Substitutions in a nanobody designed against a bacterial YraN family protein

The target is a bacterial YraN family protein, with the sequence: MFWNKKAQGGSLKAGQWGESQALQYLTRSGYTIITTNYRKRYGEIDIIAQIDELLVFIEVKYRTRQDYGSALEAVDWRKQQRICKVALAYLQSHNCGDCSARFDVIAVYPAEGRGILQQEARIEHIENAFDFCL

The starting nanobody, numbered sequentially along its chain, is: QVQLVESGGGLVQPGGSLRLSCAASGFISPTSIDGWYRQAPGKQRELVARFISKNLQEYADSVKGRFTISGDNAKNTVYLQMNSLKPEDTAVYYCNALSSERRGTFVIDYYWGQGTQVTVSS

This is the structural model for those sequences.
Amino acid sequence: MFWNKKAQGGSLKAGQWGESQALQYLTRSGYTIITTNYRKRYGEIDIIAQIDELLVFIEVKYRTRQDYGSALEAVDWRKQQRICKVALAYLQSHNCGDCSARFDVIAVYPAEGRGILQQEARIEHIENAFDFCL
Amino acid sequence: QVQLVESGGGLVQPGGSLRLSCAASGFISPTSIDGWYRQAPGKQRELVARFISKNLQEYADSVKGRFTISGDNAKNTVYLQMNSLKPEDTAVYYCNALSSERRGTFVIDYYWGQGTQVTVSS
Repeated sequence: MFWNKKAQGGSLKAGQWGESQALQYLTRSGYTIITTNYRKRYGEIDIIAQIDELLVFIEVKYRTRQDYGSALEAVDWRKQQRICKVALAYLQSHNCGDCSARFDVIAVYPAEGRGILQQEARIEHIENAFDFCL
Repeated sequence: QVQLVESGGGLVQPGGSLRLSCAASGFISPTSIDGWYRQAPGKQRELVARFISKNLQEYADSVKGRFTISGDNAKNTVYLQMNSLKPEDTAVYYCNALSSERRGTFVIDYYWGQGTQVTVSS
């Protein structure tokens, strides 16, 4: 028994694929994934991960076109504020003990030229992409 | 070093009101968030209210519409107004502040008060 499913819109599936690629990259890079899609009424964080004793709050950006291999779109100030509020709320609810923290951005680009069988994403990872802001 | 001092707890009848105060002594980084937690006997500490900014507060479902968190920057004090109190609100109430001291990679600082007892009983 298979469930009968309808195809979804391209942007939603692309976003889910982008997050999946970011998670694979992080795992290969030695990160432990703590949670995904941590939500509050006032914002969300795509990925919370840890490497060593460093807690990392990660925004994933998916590019639907590959215009520039190395360029990353900045997270605008309002999005940074929402992410910061959610991160502080997370830290208040989940005492991290002796930890340091930072904010990262991962940009995911589709592979060039081919959509056959397996697509390999390009990943650009910006560590310390922005500071706490309230 | 920051110290948080709670006051305003006590014994009150069901349906009554109390106002808790949390005064901070010393410097707290501008990148901070304040809150009230409570712990009933034999239970885990739970969030009651969180003051994120003047325009954004968060409440536990069990206290929405009855409790209000507010702040007075001039007095460096955060308040919890508790109305329509129920026996289930009986707990030690703690205020909390969380802040960061660096830019980029940052160290998280947690500050807790000693707690104030609230008892709601006939």

All structures and effects described here come from computational prediction, and no binding was measured.

Once Ile33→Asp/Leu98→Asp is made, the predicted interaction is weaker than in the reference, the best design so far and initially the starting one. Ile33 in CDR1 rests on target Leu88, and Leu98 in CDR3 on target Leu91 and Gln92. The variant cannot be placed reliably, probably because carboxylates are costly to bury against this largely nonpolar helix face.

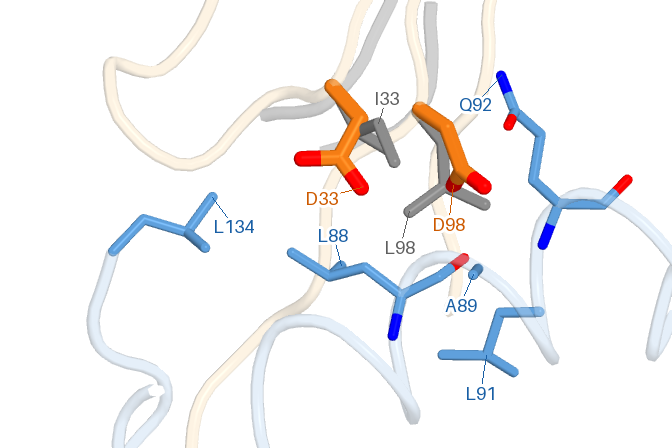
Ile33→Asp/Leu98→Asp overlaid on the reference pose near target Leu88, Leu91 and Gln92, with old side chains gray, new ones orange and target residues blue. These views use one predicted model apiece and draw its polar contacts as dashes; some don't hold up in repeat predictions, and the text doesn't count them.

The Gly35→Asn/Gly104→Tyr variant is predicted to associate less readily than the reference. Gly35 in CDR1 grazes target Gln92, while Gly104 in CDR3 hydrogen-bonds through its backbone to target Asp131. No dependable pose emerges. Added bulk or lost backbone freedom could be responsible at either site.

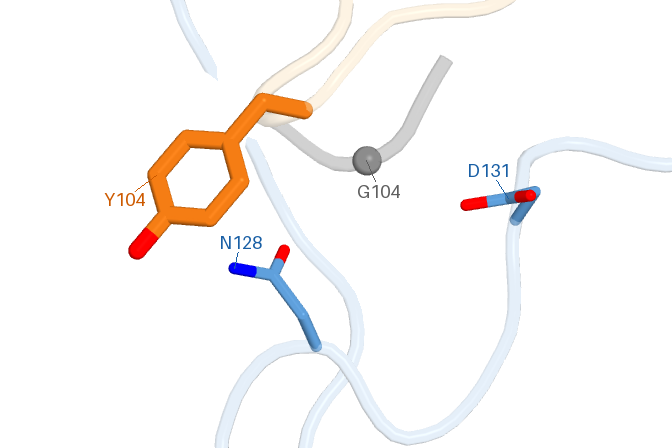
Gly104→Tyr with target Asn128 and Asp131.

With Val107→Arg/Asp109→Arg in place, the binder is predicted to outbind the reference. Val107 in CDR3 only brushes target Cys99 and Ser100, whereas Arg107 forms a salt bridge with target Asp98. Position 109 has no persistent contact before or after, and binder Asp34 gains packing against target Gln92. A more positive loop plausibly suits the acidic Asp98, although the substitutions are not tested separately. This variant becomes the reference.

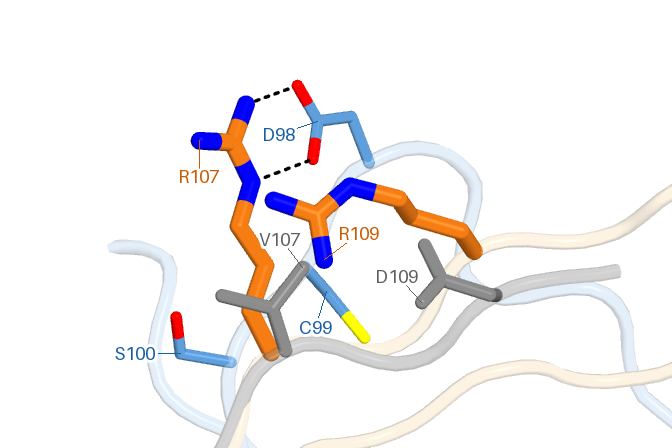
Val107→Arg/Asp109→Arg with target Asp98, Cys99 and Ser100.

The complex with the Leu56→Tyr/Arg103→Phe variant is predicted to be much less tight than the reference. Leu56 in CDR2 lies against target Tyr42, and Arg103 in CDR3 against target Asp131. The variant has no well-defined pose. A ring may fit poorly at position 56, and phenylalanine offers no charge to complement Asp131.

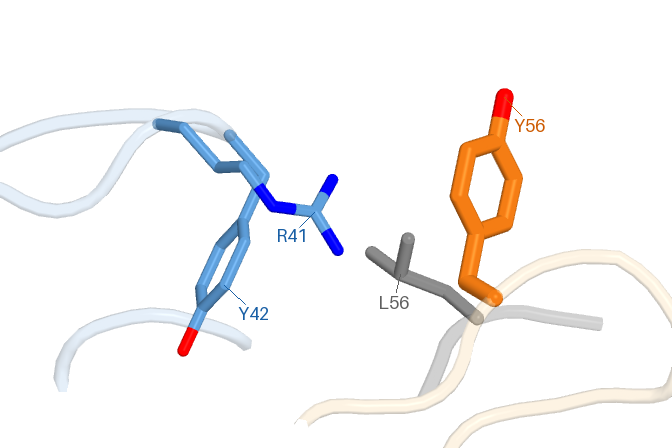
Leu56→Tyr overlaid on the reference pose near target Arg41 and Tyr42.

The predicted outcome of Arg103→Gly is a loss of binding. Where arginine packs against target Asp131, glycine makes only glancing contact with Asp131 and Phe132. This single substitution suggests that the arginine contributes, whether through packing, its positive charge or a less flexible loop.

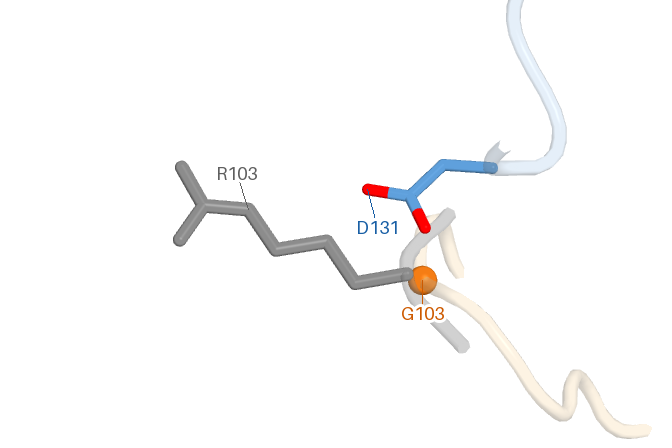
Arg103→Gly with target Asp131.

Gly104→Arg/Tyr110→Ser undermines the predicted interaction. Arg104 keeps the backbone hydrogen bond to target Asp131, adds a salt bridge with it, and packs and hydrogen-bonds with target Asn128. Further along CDR3, Tyr110 lies against target Leu91, Asn95 and Cys96 and hydrogen-bonds to the Leu91 and Cys96 backbones, but serine engages only target Gly97. Binder Asp34 and Arg103 also lose contacts, while Ile33 gains packing on target Leu88. The new salt bridge apparently does not offset the losses.

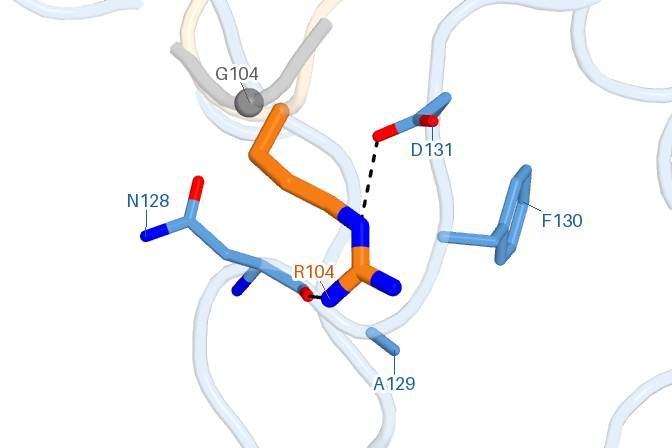
Gly104→Arg with target Asn128, Phe130 and Asp131.

The Tyr110→Lys variant is expected to associate less readily than the reference. Lysine hydrogen-bonds to the backbone of target Leu91, Gln92 and His94 and leans on Gln92, but gives up the tyrosine's packing on Leu91, Asn95 and Cys96. Binder Ile108 also loses contact with target Cys96. Nonpolar coverage may matter more at this helix end than hydrogen bonds from a charged group.

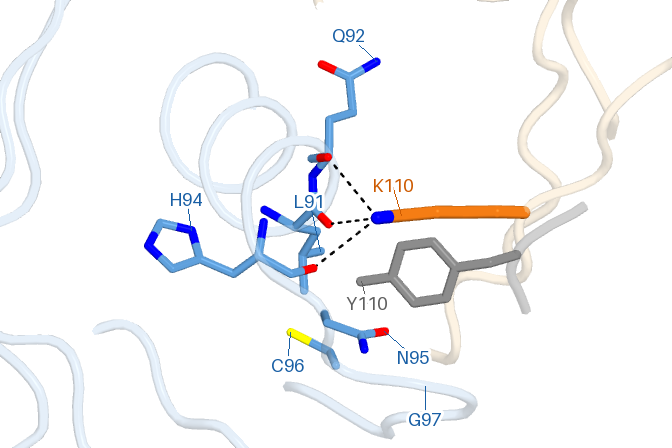
Tyr110→Lys with target Leu91, Gln92, His94, Asn95 and Cys96.

With Glu58→Pro/Phe106→Leu, the modelled binder falls far short of the reference. Glu58 in CDR2 forms a salt bridge with target Lys40. Phe106 in CDR3 pairs its backbone with target Ala101 and packs against target Ala101, Arg102, Phe103 and Phe132. The variant's position on the target is uncertain. Proline removes the charge and may distort the backbone, but its effect cannot be separated from the leucine's.

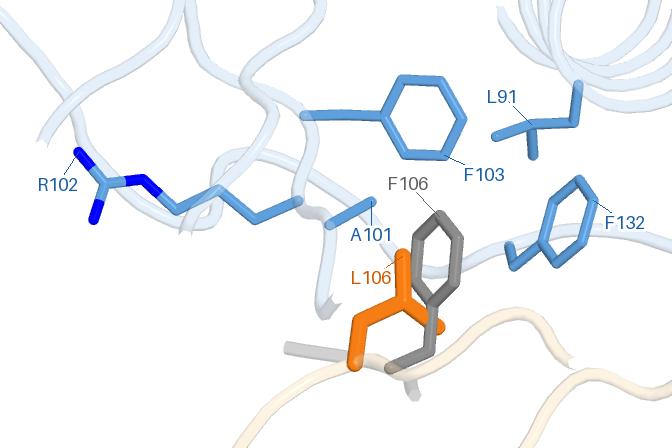
Phe106→Leu overlaid on the reference pose near target Ala101, Arg102, Phe103 and Phe132.

Asp34→Lys/Leu56→Phe gives a complex predicted to be far weaker than the reference. Asp34 in CDR1 packs and hydrogen-bonds with target Gln92, and Leu56 contacts target Tyr42. No reliable pose is found. Both variants with a ring at position 56 fare very poorly, hinting at limited room, although the charge reversal at 34 could also explain this result.

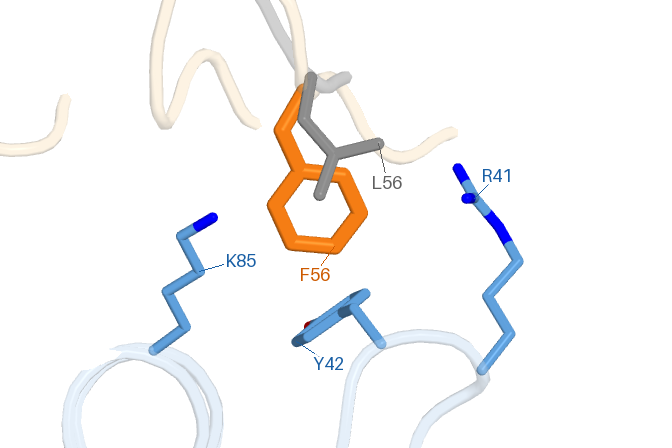
Leu56→Phe overlaid on the reference pose near target Arg41, Tyr42 and Lys85.

Phe106→Asn yields a predicted gain in binding. Asparagine retains the backbone pairing with target Ala101 and the contact with Phe132, but drops the ring's other packing. In CDR1, Thr31 gains contact with target Phe132 and Ile33 with target Leu88 and Gln92, while Asp34 loses its hydrogen bond and packing with Gln92. Binder Thr105 loses a backbone bond to target Asn128. The smaller side chain may let the binder settle into a better overall fit. This variant is the new reference.

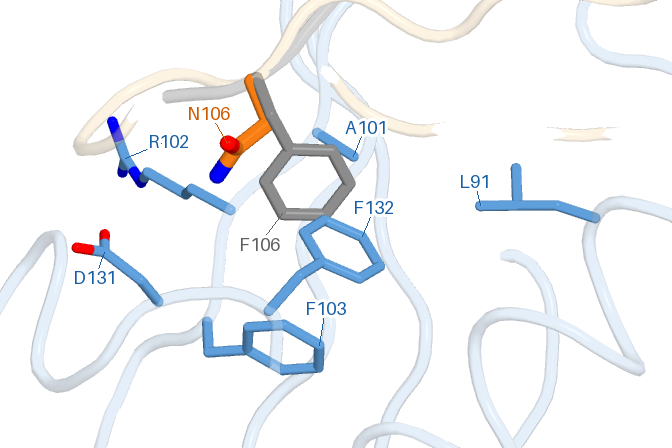
Phe106→Asn with target Ala101, Arg102, Phe103 and Phe132.

Once Asn106→Met is made, the computed interaction weakens. Methionine preserves the backbone bond to target Ala101 and the Phe132 contact, and adds packing on Ala101. These contacts do not explain the decline, but the result is consistent with a preference for a compact, polar residue here.

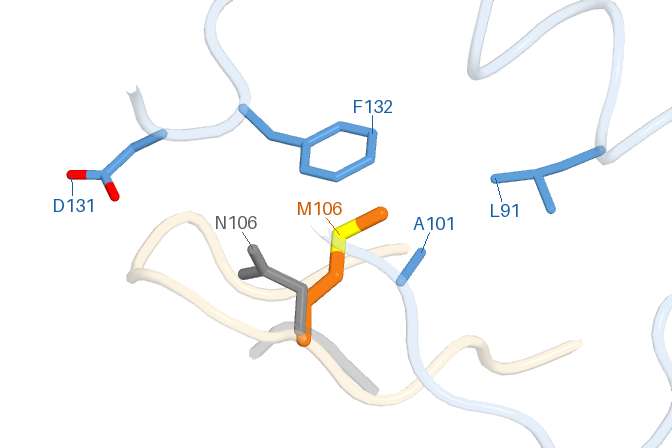
Asn106→Met with target Ala101 and Phe132.

The Leu98→Tyr/Ser100→Thr variant is predicted to associate far less readily than the reference. Binder Leu98 spans target Leu88, Leu91 and Gln92, whereas tyrosine keeps only Leu88 and reaches to Leu134. Binder Ser100 packs against target Phe132, which threonine merely skims. Binder Thr31 and Ile33 lose their packing as well, despite new hydrogen bonds elsewhere. The larger side chains may push the binder out of its fit against the helix.

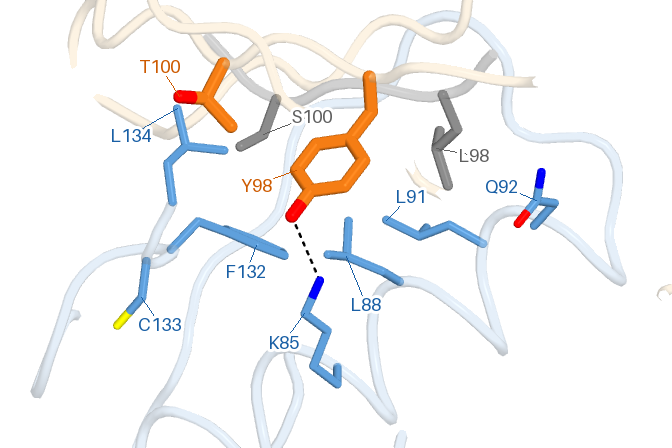
Leu98→Tyr/Ser100→Thr with target Leu88, Leu91, Gln92, Phe132 and Leu134.

With Glu101→Thr/Asn106→Phe in place, the binder is predicted to underperform the reference. Glu101 in CDR3 has no lasting contact, and threonine only grazes target Phe132. Phe106 recovers its packing on target Ala101, Arg102 and Phe103, and binder Asp34 returns to target Gln92, but binder Thr31 and Ile33 lose their contacts. This largely reverses the shift seen with Phe106→Asn, suggesting that the ring competes with their packing.

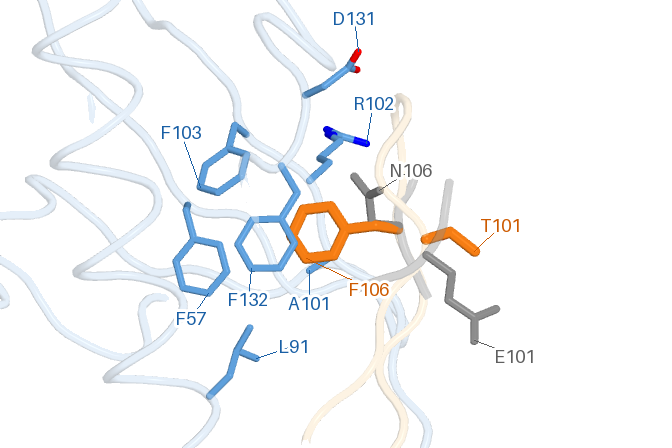
Glu101→Thr/Asn106→Phe with target Ala101, Arg102, Phe103 and Phe132.

The complex with the Thr105→Val/Tyr110→Leu variant is predicted to be tighter than the reference. Position 105 in CDR3 touches the target only lightly with either residue. Leu110 gives up the tyrosine's hydrogen bonds and rests on target Asn95 and Gly97. Binder Ile108 gains a backbone bond and Arg109 a salt bridge, both with target Asp98, while binder Asp34, Tyr37 and Arg50 lose hydrogen bonds to the helix. Leucine may let CDR3 lie closer to the target strand, although valine could also contribute. Both substitutions are carried forward into the new reference.

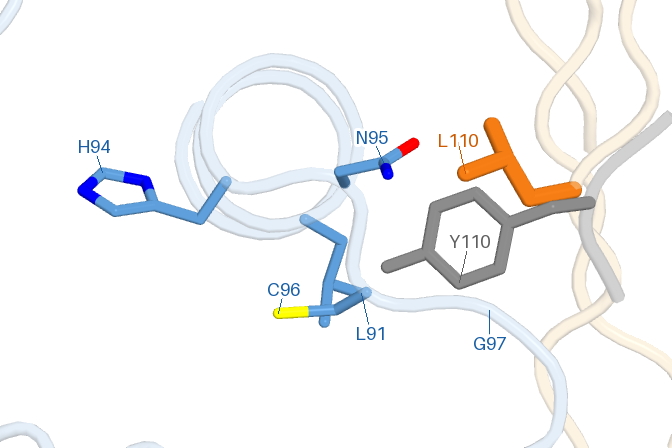
Tyr110→Leu with target Leu91, Asn95, Cys96 and Gly97.

The predicted result of Ser32→Ala/Ile52→Leu is a loss of binding. Ser32 in CDR1 is marginally in contact with target Leu134, while alanine packs against target Leu88. In CDR2, Leu52 keeps the isoleucine's contacts with target Tyr42 and Lys85. Binder Thr31 loses target Phe132 and binder Leu98 loses target Leu88, so small changes in shape may disturb neighboring packing.

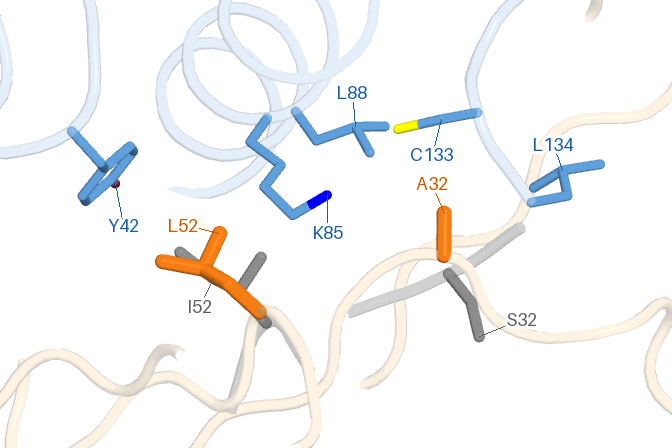
Ser32→Ala/Ile52→Leu with target Tyr42, Lys85, Leu88 and Leu134.

Ile52→Leu/Ser99→Arg greatly weakens the predicted interaction. Leu52 again contacts target Tyr42 and Lys85, and position 99 in CDR3 has no stable contact as serine or arginine. Binder Leu56 and Leu110 even gain contacts, so the interface offers no clear explanation. Both Leu52 variants lose ground, but neither isolates that substitution.

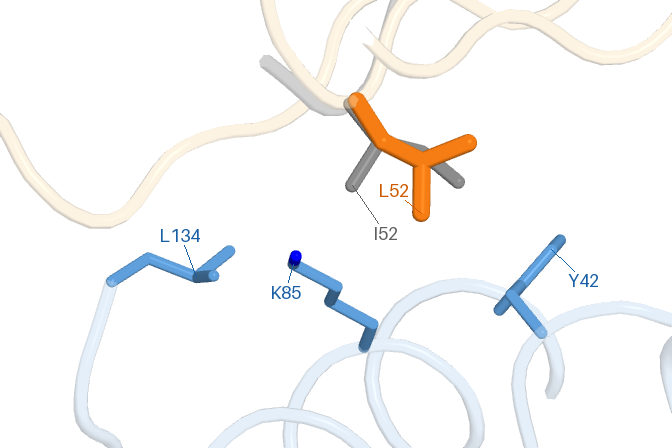
Ile52→Leu with target Tyr42, Lys85 and Leu134.

The Ile33→Leu/Ile108→Leu variant is expected to associate much less readily than the reference. Leu33 still meets target Leu88 and Gln92, and Leu108 still meets target Leu91, Cys99, Ala101 and Phe132. Position 108 keeps its backbone bond to target Cys99 but loses that to Asp98, and the salt bridge from binder Arg109 disappears, although other contacts form. Isoleucine's β-branching may help hold CDR3 in an extended conformation, but position 33 could share the responsibility.

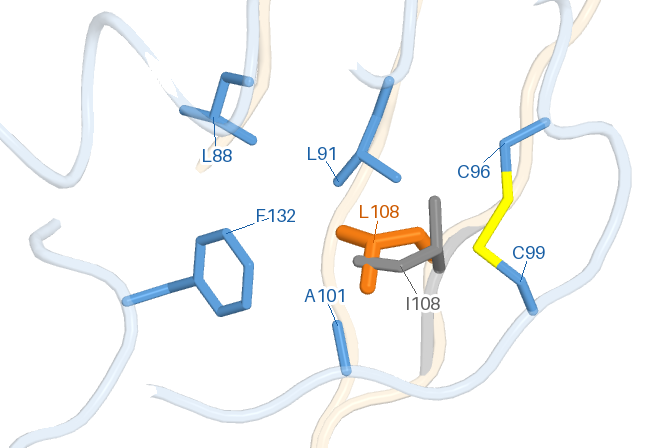
Ile108→Leu with target Leu91, Cys99, Ala101 and Phe132.

With Thr31→Asp/Gln57→Leu, predicted binding falls well below the reference. Thr31 packs against target Phe132, whereas aspartate makes no sustained contact. Gln57 in CDR2 hydrogen-bonds through its backbone to target Arg41, which Leu57 only brushes. Binder Ile33, Ser100 and Ile108 each lose some packing too. A carboxylate probably suits the aromatic surface poorly, though either substitution could loosen the interface.

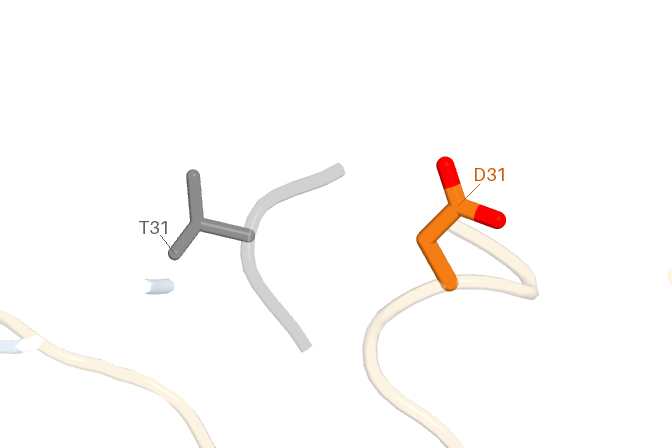
Thr31→Asp, with the reference binder overlaid on the variant's pose and no target residue near enough to be drawn.

The best design overall carries Thr105→Val/Phe106→Asn/Val107→Arg/Asp109→Arg/Tyr110→Leu, all in CDR3. It is predicted to bind far better than the starting design, with moderate confidence in the modelled interface.

Its sequence is: QVQLVESGGGLVQPGGSLRLSCAASGFISPTSIDGWYRQAPGKQRELVARFISKNLQEYADSVKGRFTISGDNAKNTVYLQMNSLKPEDTAVYYCNALSSERRGVNRIRLYWGQGTQVTVSS

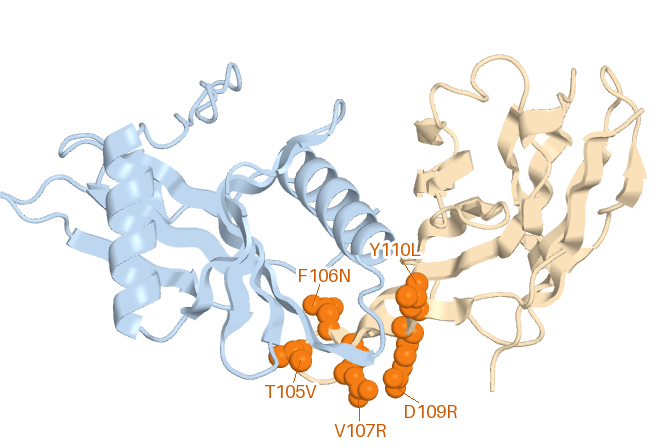
The final complex, with the target pale blue, the binder pale orange and side chains that differ from the start as orange spheres.

The predictions favor a binder that covers target Leu88, Leu91 and Phe132 with aliphatic or small uncharged side chains, here Thr31, Ile33, Leu98, Ser100 and Ile108. They also favor a CDR3 that pairs its backbone with the target strand from Asp98 to Ala101, with compact Asn at 106, β-branched Ile at 108 and nonpolar Leu at 110. Target Asp98 appears to suit arginines at binder positions 107 and 109, and arginine is preferred to glycine at 103, near target Asp131. In CDR2, the favored design keeps Ile52 and Leu56 against target Tyr42, the Gln57 backbone bond to target Arg41, and acidic Glu58 opposite target Lys40.

The predictions disfavor Phe or Met at binder position 106 and Lys at 110. Less certainly, because these come from paired substitutions, they argue against acids at 31, 33 and 98, rings at 56 and 98, replacement of Gly104, and exchange of interface isoleucines for leucine. Added contacts at one position often accompany weaker predicted binding, so each side chain is best judged together with its effect on the rest of the interface.